A minibinder for a vitamin B12 dependent methionine synthase

A phenylalanine on one of the target's helices offered its ring to two helices of the starting binder at once. The target was the vitamin B12 dependent methionine synthase of Anaerostipes sp. 992a, possibly a single domain of it, and the binder had 64 residues. All structures and outcomes here are predictions from a structural model, unverified by experiment.

Target: MKLKRLYLRLTSDEIVHAANRYHFGDQMIFFQKVYERVVKCINPVLYYEYDYPEKNQVTAIISLGNGPDQMMENCQERENFLEAYAVECLGLELLSCSYEQFKELIHRERRQFMNAMQFWDADELAIMLPLLQKRWDEVPVSMNEAYALLPSKSVIFYGILEEFSRCTQHLCSHCRHKNCVFRTTTGDNYDI

Starting binder: MKTKEEILKEHGITEEQFQRFVKNAKRSGFGENIPDETYEEQMALWYVKAKKFSDHYKKFHKPV

Predicted starting complex, target first:
């Protein structure tokens, strides 16, 4: 398996688009302040392995680290529910940013295109995460009793690799907002 | 639009809880540009959404 440390930042336009997507568009001062704190606490990592030669696919884990979880706990203890919600939304946007960086990395290393992502559900986590922990030197995530990943801003997925670039619903639906969001088996769906 | 009182009653939110939420929101700069005419109603709706998220998060995202 390969390990990469990521540098994840949103441009001013991306922050505005994210705020509008999550209905914080009229609250830009608030949203920007939360963003600045979130990026100071993340430690984004990418762990991946090409499932070569059997499949044109890659097994990947992306995690933002424990920082967002610590922010969430502090917010909930202080009843800062708006900030907690904004942290969640910004975490999803930063994960989306990481997918674009991973697409570029795959193209650079393999001259292939990751055109789809298949996120692991709870059943896959229960069966496959222990097997991955035996195969990989280290795994940056664990699973709680509710089959949710820890840290909470983490994903495990299969990337589907092809020889030609195309816009797929898995990646392009994120760009169309509304229901695009990187829905996981953890149930983090926030339609506001 | 439902009134603030209707929204709080429907979701079991006390006036004291709502006023703490508004105080915290103002401290963090949230809602400065919400019109006075609809301020309380909009903030009540925000409280419902934000609290629902926090309850869901606590249920599913605790450390092992």
């Amino acid at each position: 398996m390969k390990l990469k440390r990521l540098y994840l930042r949103l441009t001013s336009d991306e922050i505005v688009h994210a705020a509008n997507r999550y209905h914080f568009g009229d609250q830009m001062i608030f949203f920007q302040k939360v963003y600045e704190r979130v990026v100071k606490c993340i430690n984004p990592v990418l762990y991946y392995e090409y499932d070569y030669p059997e499949k044109n696919q890659v097994t990947a884990i992306i995690s933002l680290g424990n920082g967002p979880d610590q922010m969430m706990e502090n917010c909930q203890e202080r009843e800062n529910f708006l900030e907690a919600y904004a942290v969640e939304c910004l975490g999803l946007e930063l994960l989306s940013c990481s997918y674009e960086q991973f697409k570029e990395l795959i193209h650079r290393e393999r001259r292939q295109f990751m055109n789809a992502m298949q996120f692991w559900d709870a059943d896959e986590l229960a069966i496959m995460l222990p097997l991955l922990q035996k195969r990989w030197d280290e795994v940056p995530v664990s699973m709680n009793e509710a089959y949710a990943l820890l840290p909470s801003k983490s994903v495990i997925f299969y990337g589907i690799l092809e020889e030609f670039s195309r816009c797929t619903q898995h990646l392009c639906s994120h760009c169309r907002h509304k229901n695009c969001v990187f829905r996981t088996t953890t149930g983090d769906n926030y339609d506001i | 639009m439902k009134t603030k009182e209707e929204i709080l009653k429907e979701h079991g939110i006390t006036e004291e809880q709502f006023q703490r939420f508004v105080k915290n929101a103002k401290r963090s700069g949230f809602g400065e540009n919400i019109p006075d005419e609809t301020y309380e109603e909009q903030m009540a709706l925000w409280y419902v959404k934000a609290k629902k998220f926090s309850d869901h998060y606590k249920k599913f995202h605790k450390p092992v």

That phenylalanine was F81. Each round altered the parent sequence, meaning the best design so far, and was compared with it.

Round 1 swapped Y to L at position 57, in the binder's third helix, and was computed to be strongly unfavorable. The tyrosine had rested against target M72. The variant had no reliable pose, so one can only suspect that leucine offered too little surface.

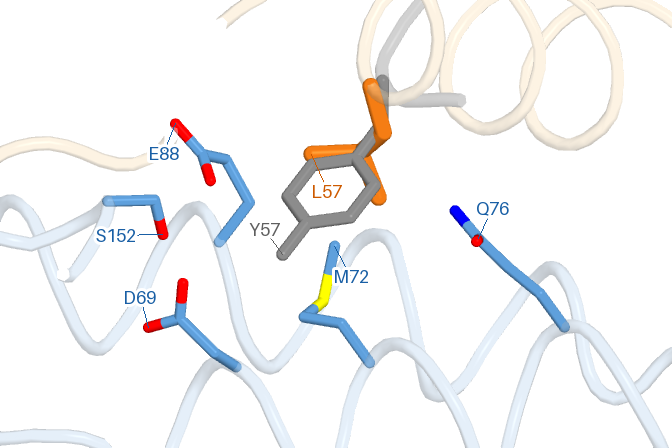
Y to L at position 57, laid onto the parent's pose near target M72 and E88, with the old side chain gray, the new orange and target residues blue. In every panel, a dashed line is a polar contact in that particular model; the text goes by what most predictions agree on, which may be fewer bonds.

In round 2, F to L at position 30, in the loop after the second helix, came out far behind in the prediction. The binder's ring had nestled among target F24, Q27, F30 and L82. Leucine, which could not be placed confidently, presumably matched this partly aromatic pocket poorly.

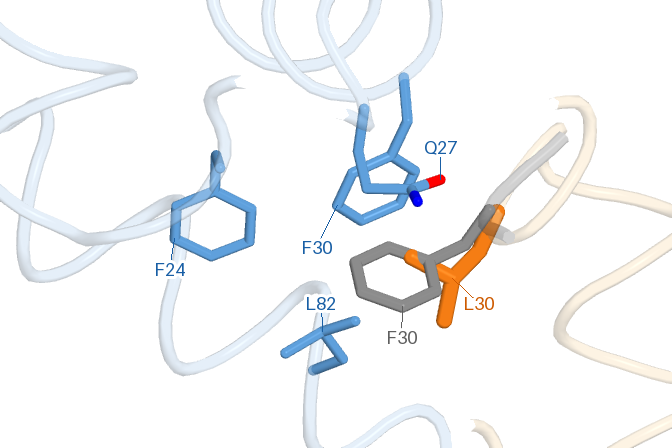
F to L at position 30, beside target F24, Q27, F30 and L82.

Round 3 tried K to R at position 58, in the third helix, and left predicted binding about level. Both long, positive side chains lay against target Q76. The lysine stayed.

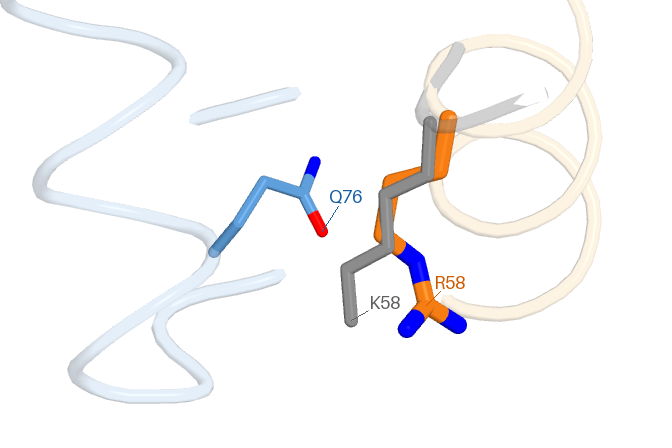
K to R at position 58, beside target Q76.

The swap in round 4, K to F at position 49 in the same helix, was predicted to strengthen binding. Lysine had touched target I192, whereas phenylalanine met Y85, probably a better home for a ring than for a charge. This became the parent sequence.

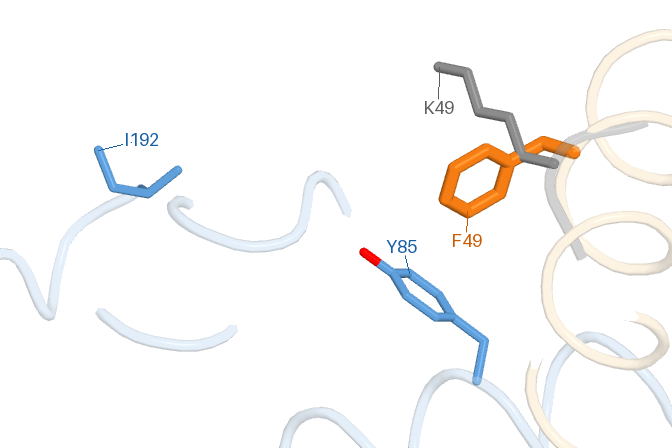
K to F at position 49, with target Y85 and I192.

Round 5 changed H to Y at position 61, at the end of that helix, and scored above the parent. Histidine had reached only target S152. Tyrosine also covered A148 and L150 on a target strand, and this added nonpolar surface seemed to outweigh binder Y57 losing touch with S152. The swap was kept.

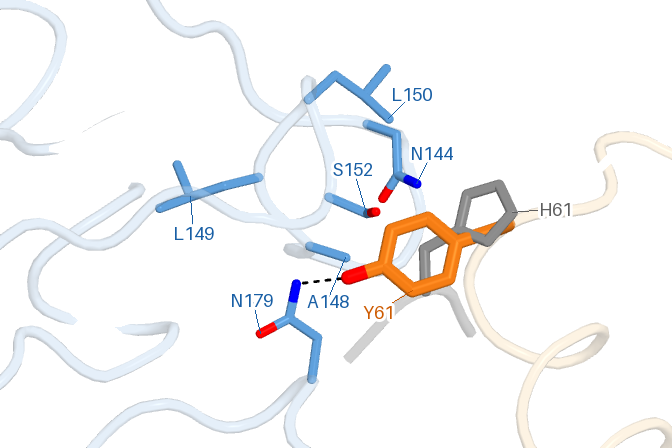
H to Y at position 61, near target A148, L150 and S152.

In round 6, S to A at position 28, in the second helix, made no real difference to the prediction. Either residue leaned on target F30, suggesting that the hydroxyl contributed little. The parent was retained.

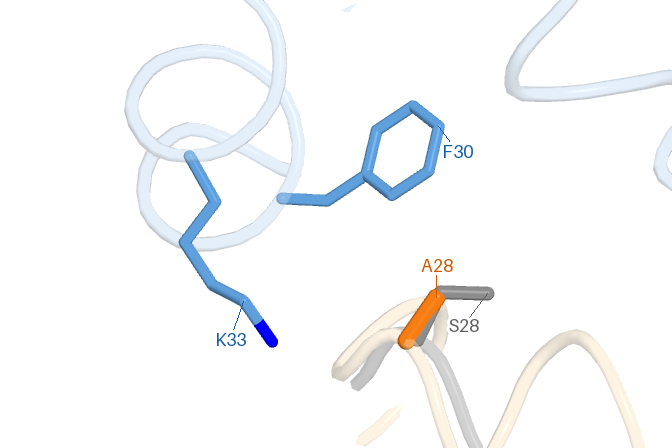
S to A at position 28, near target F30 and K33.

Round 7 paired R to D at position 20, in the second helix, with L to Y at position 45, in the third, and was predicted to weaken binding. Arginine's salt bridge to target E79 disappeared, and aspartate found no partner. Position 45 made no lasting target contact in either form. The lost bridge was the likelier cause, though neither swap was tested alone.

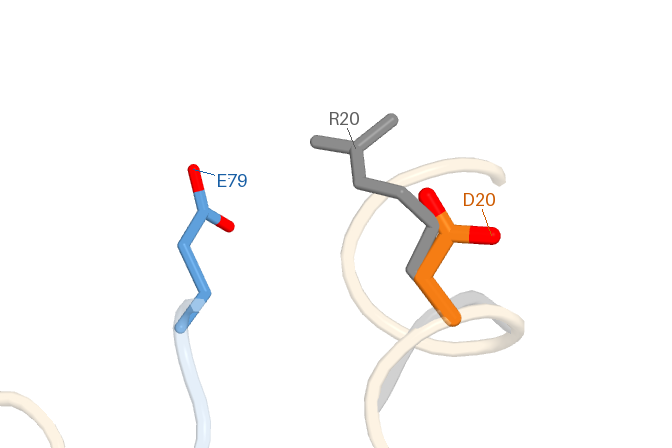
R to D at position 20, beside target E79.

Round 8 put F to M at position 30 and scored far below the parent. Methionine kept target Q27, F30 and L82 but missed F24. Taken with the leucine result, this suggested that the loop needed a ring's shape as well as hydrophobicity.

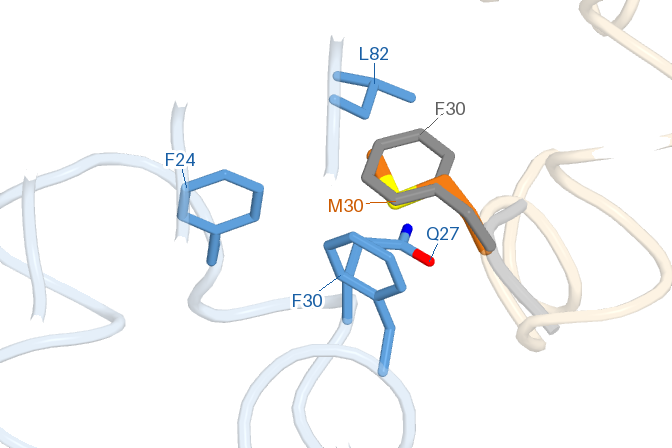
F to M at position 30, among target F24, Q27, F30 and L82.

Round 9 combined S to D at position 28 with Y to W at position 57, and came out ahead in the prediction. Tryptophan kept target M72, added D69 and S152, and hydrogen-bonded to E88, as its ring NH allows. Aspartate still lay on target F30 but sat near the like charge of E83. Elsewhere, binder R27 gained a hydrogen bond to target N80, and binder F60 reached A148. The tryptophan looked the more helpful, but its share was not isolated. Both swaps were carried forward.

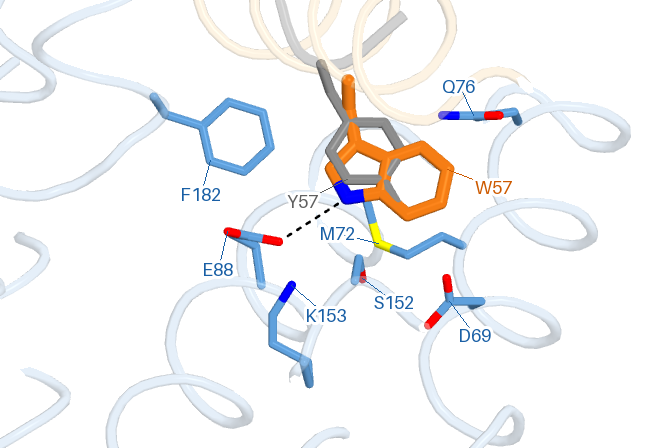
Y to W at position 57, with target D69, M72, E88 and S152.

Round 10, A to F at position 50 in the third helix, was predicted to diminish binding sharply. Alanine had sat against target F81 and L82. The ring added Y85, but binder F21 lost L82 and binder R27 lost N80. The bulk probably disturbed an already close fit.

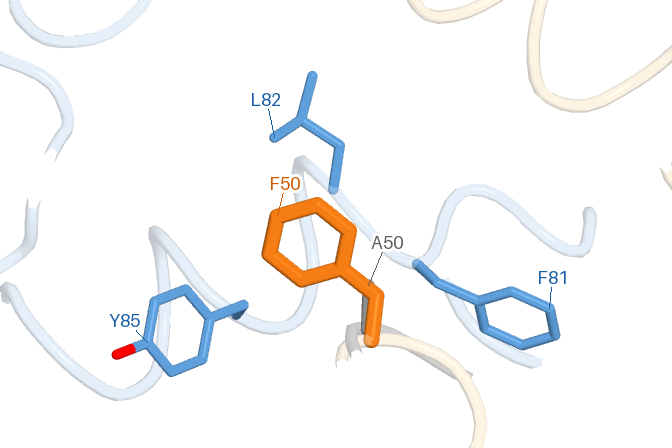
A to F at position 50, against target F81, L82 and Y85.

In round 11, F to L at position 49 was computed to be unfavorable. In the current parent the ring spanned target Y85, Y190 and I192. Leucine only grazed Y85, and binder W46 lost I192 too. As with the original lysine, a side chain without a ring seemed to cover this patch less well.

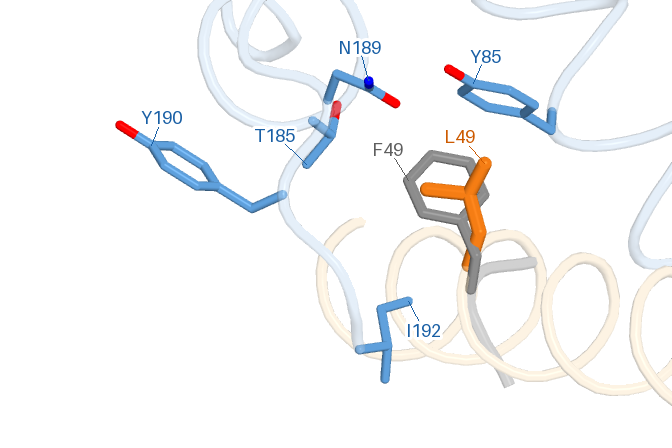
F to L at position 49, near target Y85, Y190 and I192.

Round 12 made F to D at position 53, midway along the third helix, and scored below the parent. Phenylalanine had lain among target M72, Y85, E88, F182 and Y190. Aspartate held only Y85 and brought a negative charge near E88, whose hydrogen bond with binder W57 was lost. Reduced packing and repulsion plausibly both contributed.

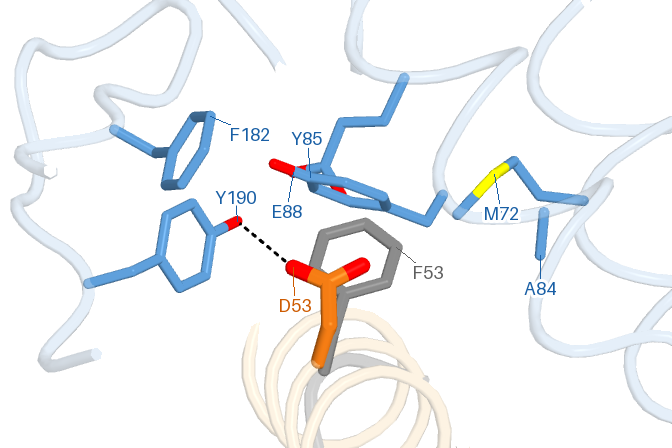
F to D at position 53, among target M72, Y85, E88, F182 and Y190.

Round 13 joined A to E at position 25, in the second helix, with Y to V at position 61, and came out far behind in the prediction. Where alanine had just brushed target L82, glutamate contacted N80 and L82 and hydrogen-bonded to the backbone of F81 and L82. Valine kept S152 but gave up A148 and L150. Binder D28 gained a salt bridge to target R37, while binder W46 lost F24 and I192. The new polar contacts did not rescue the pair, and either swap could have caused the drop.

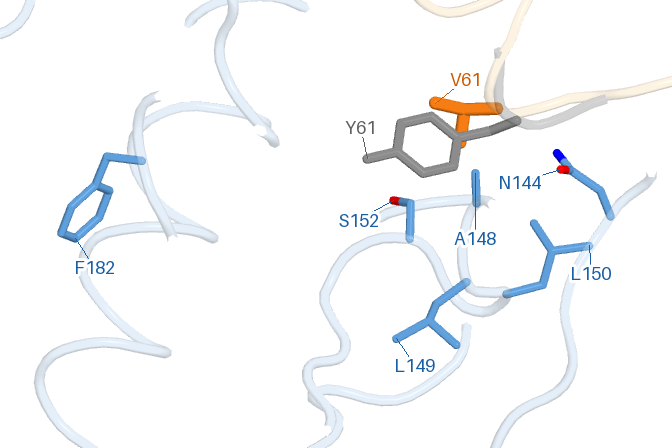
Y to V at position 61, near target A148, L150 and S152.

With N to D at position 24, in the second helix, round 14 scored about even with the parent. Asparagine had hydrogen-bonded to target N80, while aspartate merely skimmed R78. Binder D28 replaced R27 as a partner for N80, perhaps compensating. The swap was not adopted.

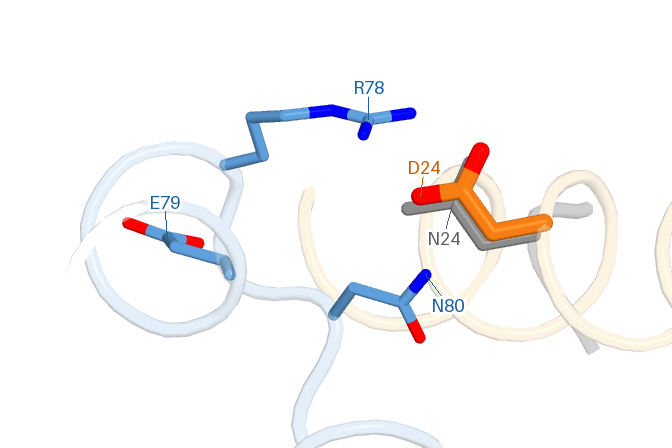
N to D at position 24, near target R78, E79 and N80.

Round 15 swapped S to G at position 54, in the third helix, and was predicted to weaken binding greatly. Serine had hydrogen-bonded to target Q76 and touched F81. Glycine bonded to Q76 through its backbone but lost F81, and binder W57 lost E88 and S152. Glycine's flexibility may also have loosened the helix.

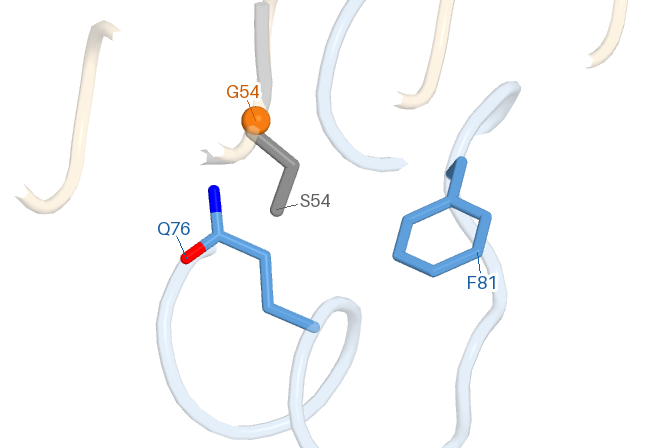
S to G at position 54, beside target Q76 and F81.

The best design was therefore the one from round 9, carrying D28, F49, W57 and Y61. It scored far above the start, with a confidently predicted interface.

Final binder: MKTKEEILKEHGITEEQFQRFVKNAKRDGFGENIPDETYEEQMALWYVFAKKFSDHWKKFYKPV

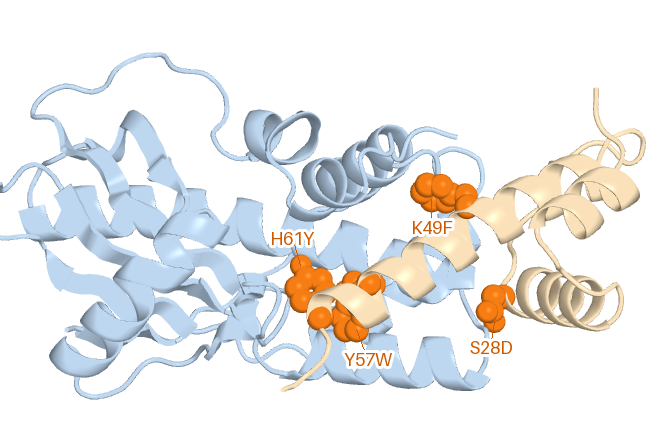
The final complex, with the target pale blue, the binder pale orange and side chains that differ from the start as orange spheres.

For this target, the predictions favored aromatic side chains at several binder positions: phenylalanine at 30 against target F24 and L82, at 49 over Y85, Y190 and I192, and at 53 between M72 and Y85, plus tyrosine at 61 over A148 and L150. Tryptophan at 57, reaching E88, was favored in combination with D28. Binder F21, W46 and Y47 also packed on the target, but were never varied.

Near target F81, the predictions preferred small side chains, alanine at 50 and serine at 54, and arginine at 20 seemed worth keeping opposite E79. Positions 24, 28 and 58 tolerated conservative swaps. The changes to avoid, on these predictions, were aliphatic replacements for the rings, bulk at 50, an acid at 53 and glycine at 54.